# Substitutions in a minibinder against NAD(P)H-dependent oxidoreductase subunit E

A phenylalanine on a target helix marked this site, alongside a tyrosine, several aliphatic side chains, an arginine and a lysine. The target was NAD(P)H-dependent oxidoreductase subunit E from Bacteroidales, possibly a single domain of it. All structures and effects on binding came from computation, not experiment.

Target sequence: MPTQSDRIGEILRRFPQIKRNALIPILQAVQDELGYIPEEAIARIGTHLSLPSSKVFGLATFYNQFTFSPVGKYHITVCNGSACHLDGSGALLGEIRKILDIGDGETTRDRLFSLEVQSCLGACGNAPVMAVNGTYYPGVTVKRLREIINQYREDEAR

Starting binder sequence: SALERLIALLRSRSGEEILRIAAEVFGRARRYIRERGSEDDESLRRHLDTFRRGMRRIEDEEELRARAVLVFEFLVEDYPDIMDPAVEEFLREQ

The two are predicted to dock like this:
């Protein structure tokens, strides 16, 4: 099975010319094939193009299509805006840490779940709000959260 | 050099002035692209558009300053001809 390092190496071999105008095309290829831009890719792109890693990263962050954390198969979004915070989104984040061992911007080791905390999901009247791959779960309790995550795990096991 | 003068301006001016100066230099760079009309110039055009939009989204003045310097160091290294005498004159007037 190809490792992440092997896949990054394969991508870089498609760009044998070490010109700076390849920076964004290489980043795009990494994003398309890995789903995000790992720190290892930033470093190796820098070596490949003779650019400092900080410059590669700083330029890459201008482009909205690039993400720098892995995304799990089931991407959990929790609203932590002022209204949702007052209604208990903190308890949801705490439970996610407990049962999945991840926080904001992290992904489970099996790459099944990832978590993103947003300031507002636009559904303040139904706080606290959670979404998984675009499916909204308003008014989510800690108990309901566990049930939802367990259901996705069961679906994956099938 | 013209790049050094631009960077000095970016480091000394307010966020509003940084955006104005950047827009002027971007405009001259776009004119340069239009005159050449090659595939590599299309990539430069996309970079200019992306950087212009990205800089407008930066609310923190010190972050804008640092990011503006990064952008122009990147652009001028690959496209030094955008720092022509007309750009030098513009920068001197600032």
């Amino acid at each position: 099975m190809p490792t992440q390092s092997d896949r990054i190496g394969e991508i870089l071999r498609r760009f044998p010319q070490i010109k700076r105008n390849a920076l964004i095309p290489i980043l795009q290829a990494v994003q398309d094939e890995l789903g995000y831009i790992p720190e290892e890719a930033i470093a190796r792109i820098g070596t490949h193009l003779s650019l400092p890693s900080s410059k590669v990263f700083g330029l890459a962050t201008f482009y909205n299509q690039f993400t720098f954390s892995p995304v799990g198969k089931y991407h959990i979004t929790v609203c932590n805006g002022s209204a949702c915070h007052l209604d208990g989104s903190g308890a949801l984040l705490g439970e996610i840490r407990k049962i999945l061992d991840i926080g904001d911007g992290e992904t489970t080791r099996d790459r099944l779940f990832s978590l993103e905390v947003q300031s507002c999901l636009g559904a303040c009247g139904n706080a606290p709000v959670m979404a998984v791959n675009g499916t909204y779960y308003p008014g989510v309790t800690v108990k309901r959260l566990r049930e939802i995550i367990n259901q996705y795990r069961e679906d994956e096991a099938r | 050099s013209a790049l050094e003068r631009l960077i000095a301006l970016l480091r000394s001016r307010s966020g509003e002035e940084i955006l104005r100066i950047a827009a002027e230099v971007f405009g001259r760079a776009r004119r340069y692209i239009r005159e050449r009309g090659s595939e590599d110039d299309e990539s430069l055009r996309r970079h200019l558009d992306t950087f212009r939009r990205g800089m407008r989204r930066i609310e923190d003045e010190e972050e804008l300053r640092a990011r503006a310097v990064l952008v122009f160091e990147f652009l001028v290294e690959d496209y030094p001809d955008i720092m022509d005498p007309a750009v030098e004159e513009f920068l001197r007037e600032q």

The 94-residue binder met the site with helices 3 and 4. Every substitution was made in the best binder so far, called the template, and judged against it.

## Phe74→Leu

Binding-wise, the Phe74→Leu variant was predicted to be impaired. Phe74, on helix 4, had rested against target Leu23 and Leu59, whereas the variant had no reliable placement. Leucine is also hydrophobic but smaller, and may have underfilled that space.

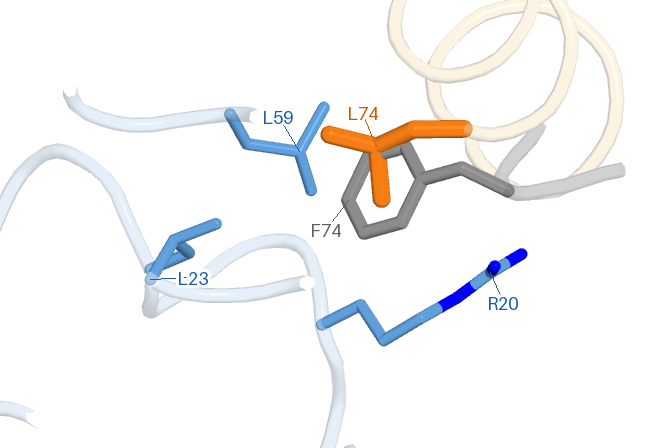
Phe74→Leu near target Arg20, Leu23 and Leu59, with the old side chain gray, the new one orange and target residues blue. These views use one predicted model apiece and draw its polar contacts as dashes; some don't hold up in repeat predictions, and the text doesn't count them.

## Asp49→Ile + Asp78→Ala

Against the template, the modelled hold of Asp49→Ile + Asp78→Ala was looser. Asp49, on helix 3, had no consistent target contact, while Asp78, on helix 4, had leaned on target Arg20. Two negative charges went together and the docking became uncertain, so neither substitution could be singled out.

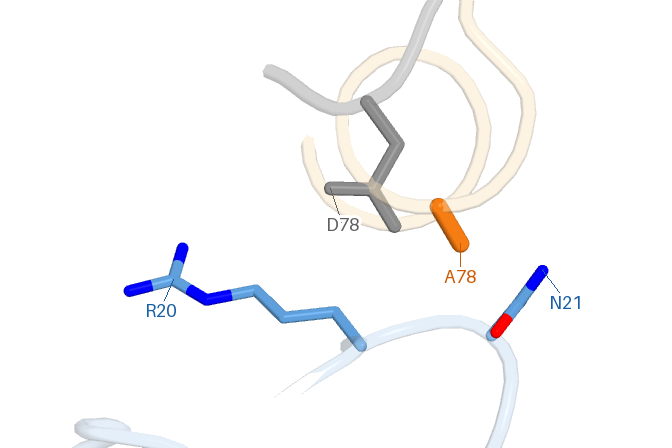
Asp78→Ala beside target Arg20 and Asn21.

## Phe51→Leu + Phe74→Pro

Put simply, Phe51→Leu + Phe74→Pro made the binder stick less tightly in the prediction. Phe51, on helix 3, had nestled against target Leu59, Phe62 and Tyr63. Losing two interface rings, with a proline likely to distort helix 4, plausibly explained why no convincing complex emerged.

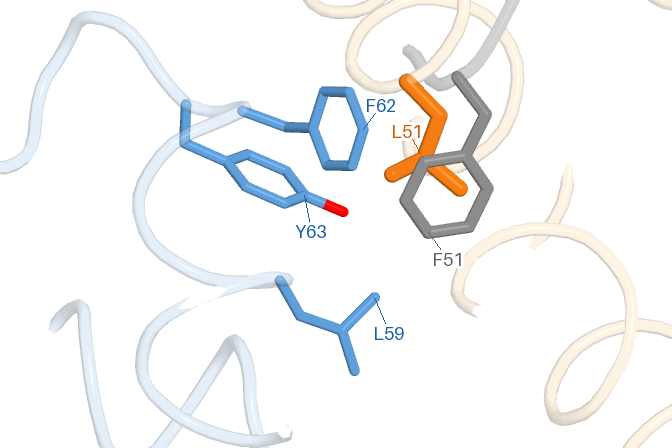
Phe51→Leu against target Leu59, Phe62 and Tyr63.

## Asp78→Gln

Asp78→Gln was expected to weaken the complex. The contact with target Arg20 gave way to an unresolved binding mode. Glutamine is neutral and longer than aspartate, so either lost attraction or extra length could have mattered.

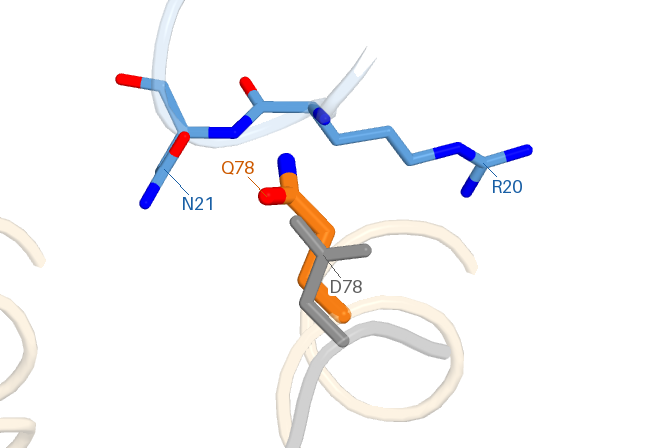
Asp78→Gln near target Arg20 and Asn21, overlaid on the template's pose.

## Asp40→Thr

Versus the template, the Asp40→Thr variant was computed to be the weaker binder. Asp40, on helix 3, had only grazed target Asn21. So marginal a contact did not explain why the variant lacked a dependable placement.

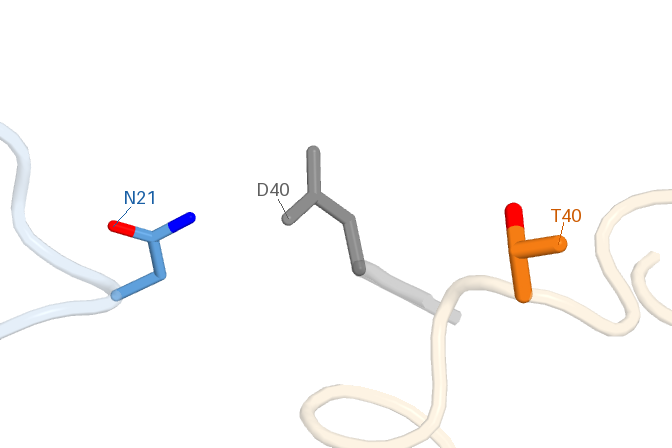
Asp40→Thr near target Asn21, overlaid on the template's pose.

## His47→Trp

Predicted binding was impaired by His47→Trp. His47, on helix 3, had touched target Ile24 and hydrogen-bonded to target Tyr63. The variant could not be positioned with confidence, perhaps because the indole was too bulky for this spot.

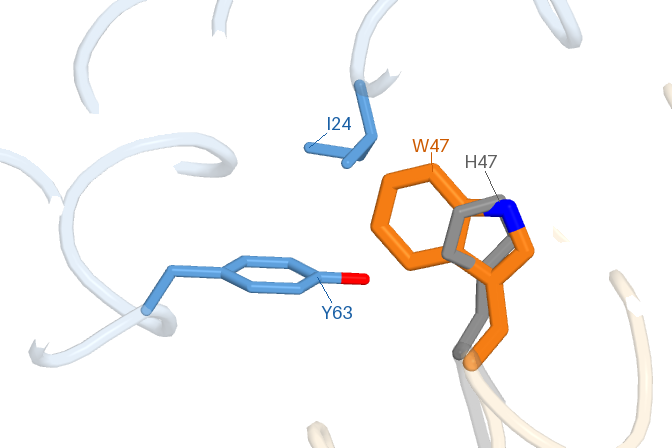
His47→Trp beside target Ile24 and Tyr63.

## Thr50→Asn + Leu70→Asp

With Thr50→Asn + Leu70→Asp, the computed hold was looser than the template's. Thr50, on helix 3, had lain against target Phe62 and Tyr63, and Leu70, on helix 4, against target Lys55, Gly58 and Leu59. No clear arrangement replaced those contacts. Burying an amide and a carboxylate against largely nonpolar surface was probably costly.

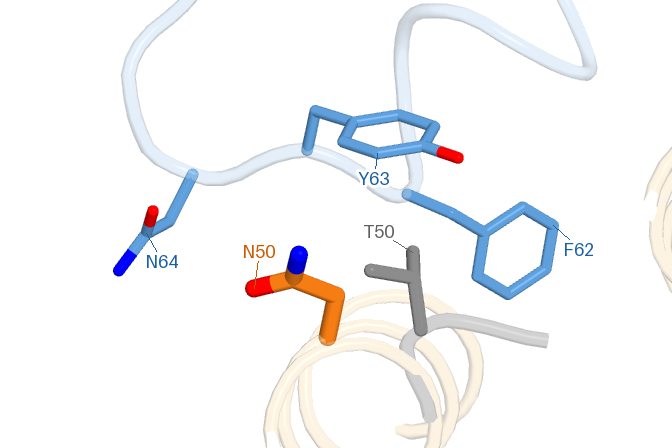
Thr50→Asn near target Phe62, Tyr63 and Asn64.

## Glu77→Val + Asp78→Arg

In short, Glu77→Val + Asp78→Arg was predicted to make the binder stick less tightly. Glu77, on helix 4, had formed salt bridges with target Arg20 and Lys55. The variant found no well-defined position, possibly because it removed two acids and introduced a positive charge near target Arg20.

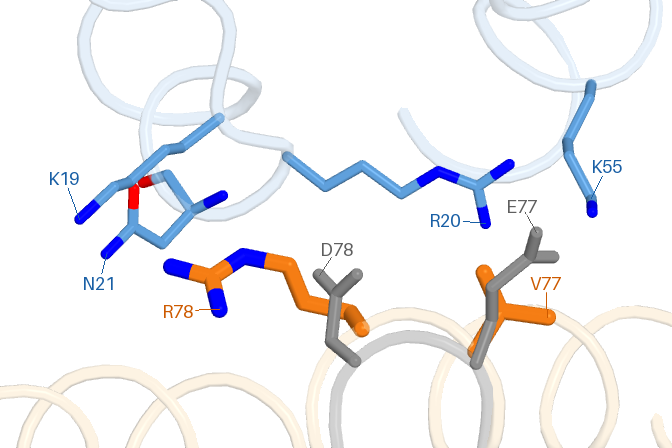
Glu77→Val + Asp78→Arg near target Lys19, Arg20, Asn21 and Lys55, overlaid on the template's pose.

## Phe51→Val + Glu73→Lys + Glu77→Trp

Phe51→Val + Glu73→Lys + Glu77→Trp was expected to give a weaker complex. Glu73, on helix 4, had brushed target Lys55, which a lysine might repel. The variant also lost the ring at 51 and the acid at 77, so its uncertain docking had several possible causes.

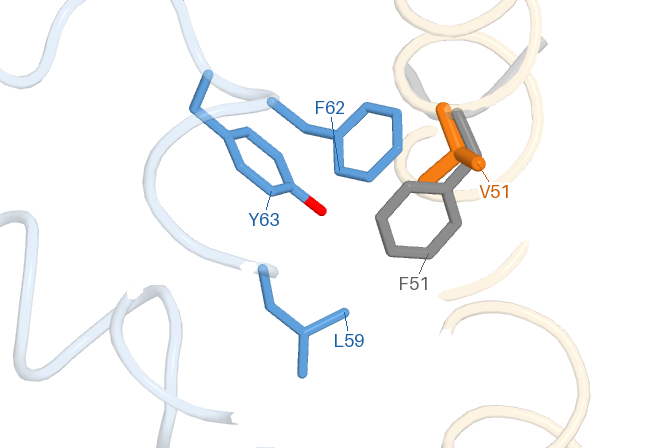
Phe51→Val against target Leu59, Phe62 and Tyr63, overlaid on the template's pose.

## Asp40→Ser + Arg67→Asn

The Asp40→Ser + Arg67→Asn variant was modelled as a weaker binder than the template. Arg67, on helix 4, had hydrogen-bonded to target Thr61 and lain along target Phe62. No trustworthy pose remained. Asparagine was probably too short for both roles, although replacing Asp40 had already hurt on its own.

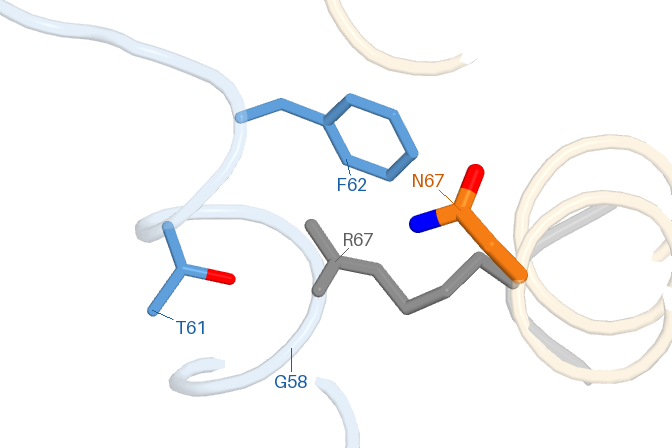
Arg67→Asn near target Gly58, Thr61 and Phe62, overlaid on the template's pose.

## His47→Gln

Binding-wise, the His47→Gln variant was predicted to be improved, and it became the template. Histidine's contact with target Ile24 and hydrogen bond to target Tyr63 gave way to a light touch on Tyr63. The contacts did not explain the gain, though a flexible amide may have been easier to accommodate than either ring.

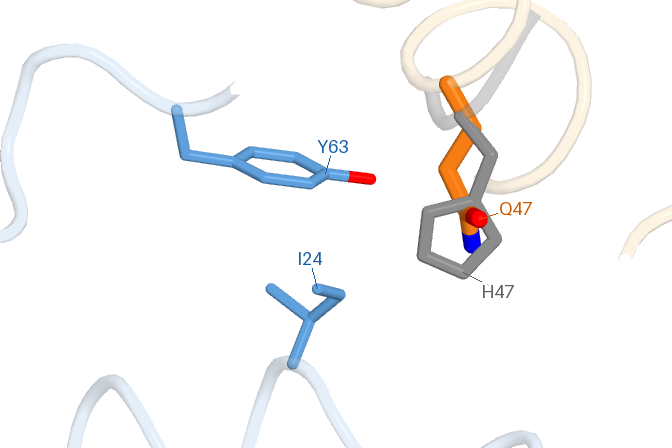
His47→Gln beside target Ile24 and Tyr63.

## Thr50→Val + Glu77→Ser

Against the new template, the modelled hold of Thr50→Val + Glu77→Ser was firmer, and both substitutions were kept. Val50 met target Phe62 and Tyr63 as threonine had, but with a methyl in place of the hydroxyl, which probably suited those rings. Glu77 by then only skimmed target Arg20, as did Ser77, so there was no salt bridge to lose. Neither substitution was tested alone.

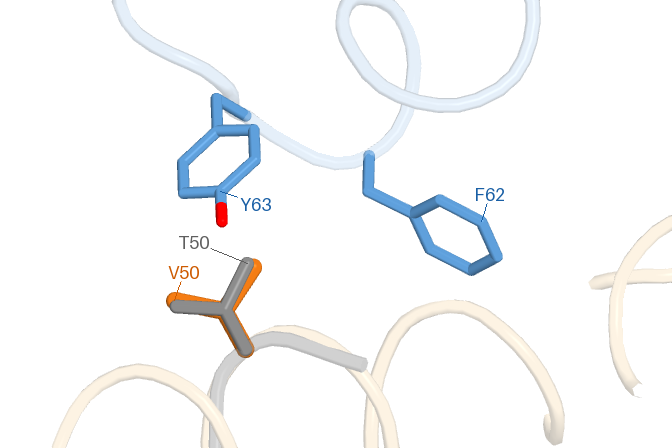
Thr50→Val against target Phe62 and Tyr63.

## Phe51→Gln + Glu73→Lys + Phe74→Leu

Put simply, Phe51→Gln + Glu73→Lys + Phe74→Leu made the binder stick far less tightly in the prediction. In this template, Glu73 had a salt bridge with target Lys55. Reversing that charge while removing both rings that met target Leu59 probably undermined the center of the interface, and no credible docking survived.

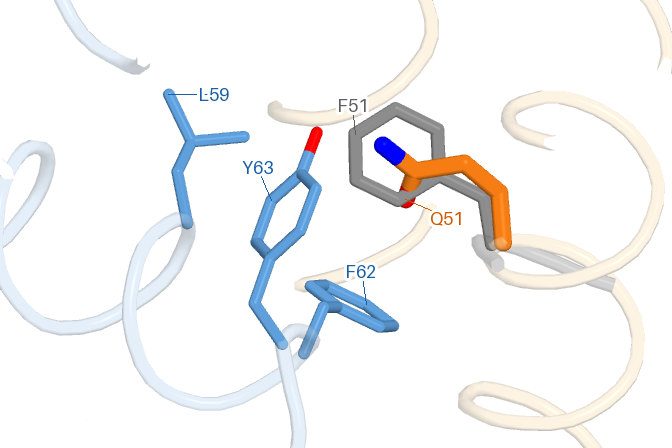
Phe51→Gln against target Leu59, Phe62 and Tyr63, overlaid on the template's pose.

## Val25→Thr + Phe51→Tyr + Asp78→Ala

Val25→Thr + Phe51→Tyr + Asp78→Ala was expected to strengthen the complex greatly, and all three were carried forward. Position 25, on helix 2, had no lasting target contact before or after. Tyr51 kept the contacts with target Leu59, Phe62 and Tyr63 and added a hydrogen bond to Tyr63. Ala78 stayed against target Arg20 and Asn21 but gave up aspartate's hydrogen bond to the Asn21 backbone.

Elsewhere, binder Gln47 traded a hydrogen bond with target Tyr63, present in this template, for contact with target Ile24. Binder Phe74 also reached target Arg20 and Leu51. The tyrosine hydroxyl and closer seating were plausible causes, but no substitution was isolated. Asp78→Ala had earlier appeared in a losing pair, so its effect may have depended on context.

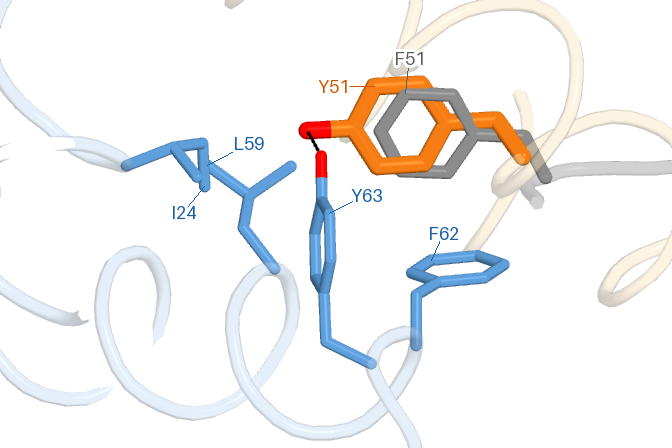
Phe51→Tyr among target Ile24, Leu59, Phe62 and Tyr63.

## Ser77→Glu + Ala78→Gln

Versus the template, Ser77→Glu + Ala78→Gln was computed to be the weaker binder and was dropped. Ser77 had hydrogen-bonded to target Arg20, whereas Glu77 merely grazed target Leu51. Gln78 exchanged alanine's packing against target Arg20 and Asn21 for a backbone hydrogen bond to Arg20, and binder Phe74 lost touch with that arginine. The longer side chains may have prevented a close approach.

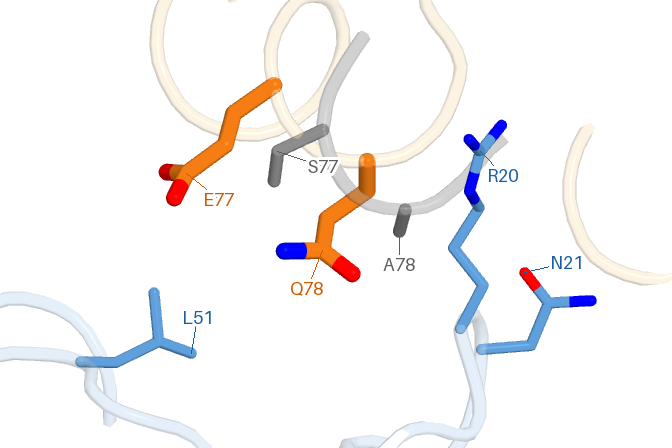
Ser77→Glu + Ala78→Gln near target Arg20, Asn21 and Leu51.

## The final design

The best design carried Val25→Thr + His47→Gln + Thr50→Val + Phe51→Tyr + Glu77→Ser + Asp78→Ala. It was predicted to bind far better than the start, with a confidently modelled interface.

Final binder sequence: SALERLIALLRSRSGEEILRIAAETFGRARRYIRERGSEDDESLRRQLDVYRRGMRRIEDEEELRARAVLVFEFLVSAYPDIMDPAVEEFLREQ

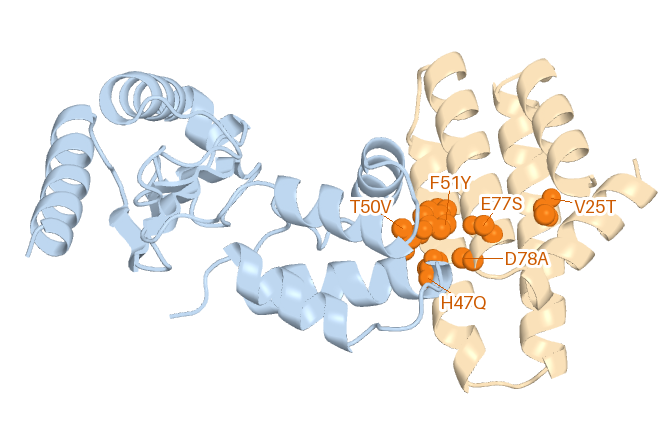
The final complex, with the target pale blue, the binder pale orange and side chains that differ from the start as orange spheres.

## What the target wanted

The predictions favored a hydrophobic center: binder Val50, Tyr51, Leu70 and Val71 over the target patch of Leu59, Phe62 and Tyr63, with Phe74 spanning target Leu23, Leu51 and Leu59. Aromatic rings at 51 and 74 accompanied every gain, and the hydroxyl of Tyr51 found a partner in target Tyr63.

Around that center, the favored design used Gln47 against target Ile24, a long Arg67 hydrogen-bonding to target Thr61 and the Gly58 backbone, and an acidic Glu73 facing target Lys55. Beside target Arg20 and Asn21, small Ser77 and Ala78 ultimately fared best, with binder Tyr79 also touching Asn21.

The predictions disfavored tryptophan at 47, leucine at 74, glutamine at 78 and threonine at 40. On the evidence of combined substitutions only, they also argued against nonaromatic residues at 51, asparagine at 50 or 67, aspartate at 70, proline in helix 4, and positive charge at 73 or 78.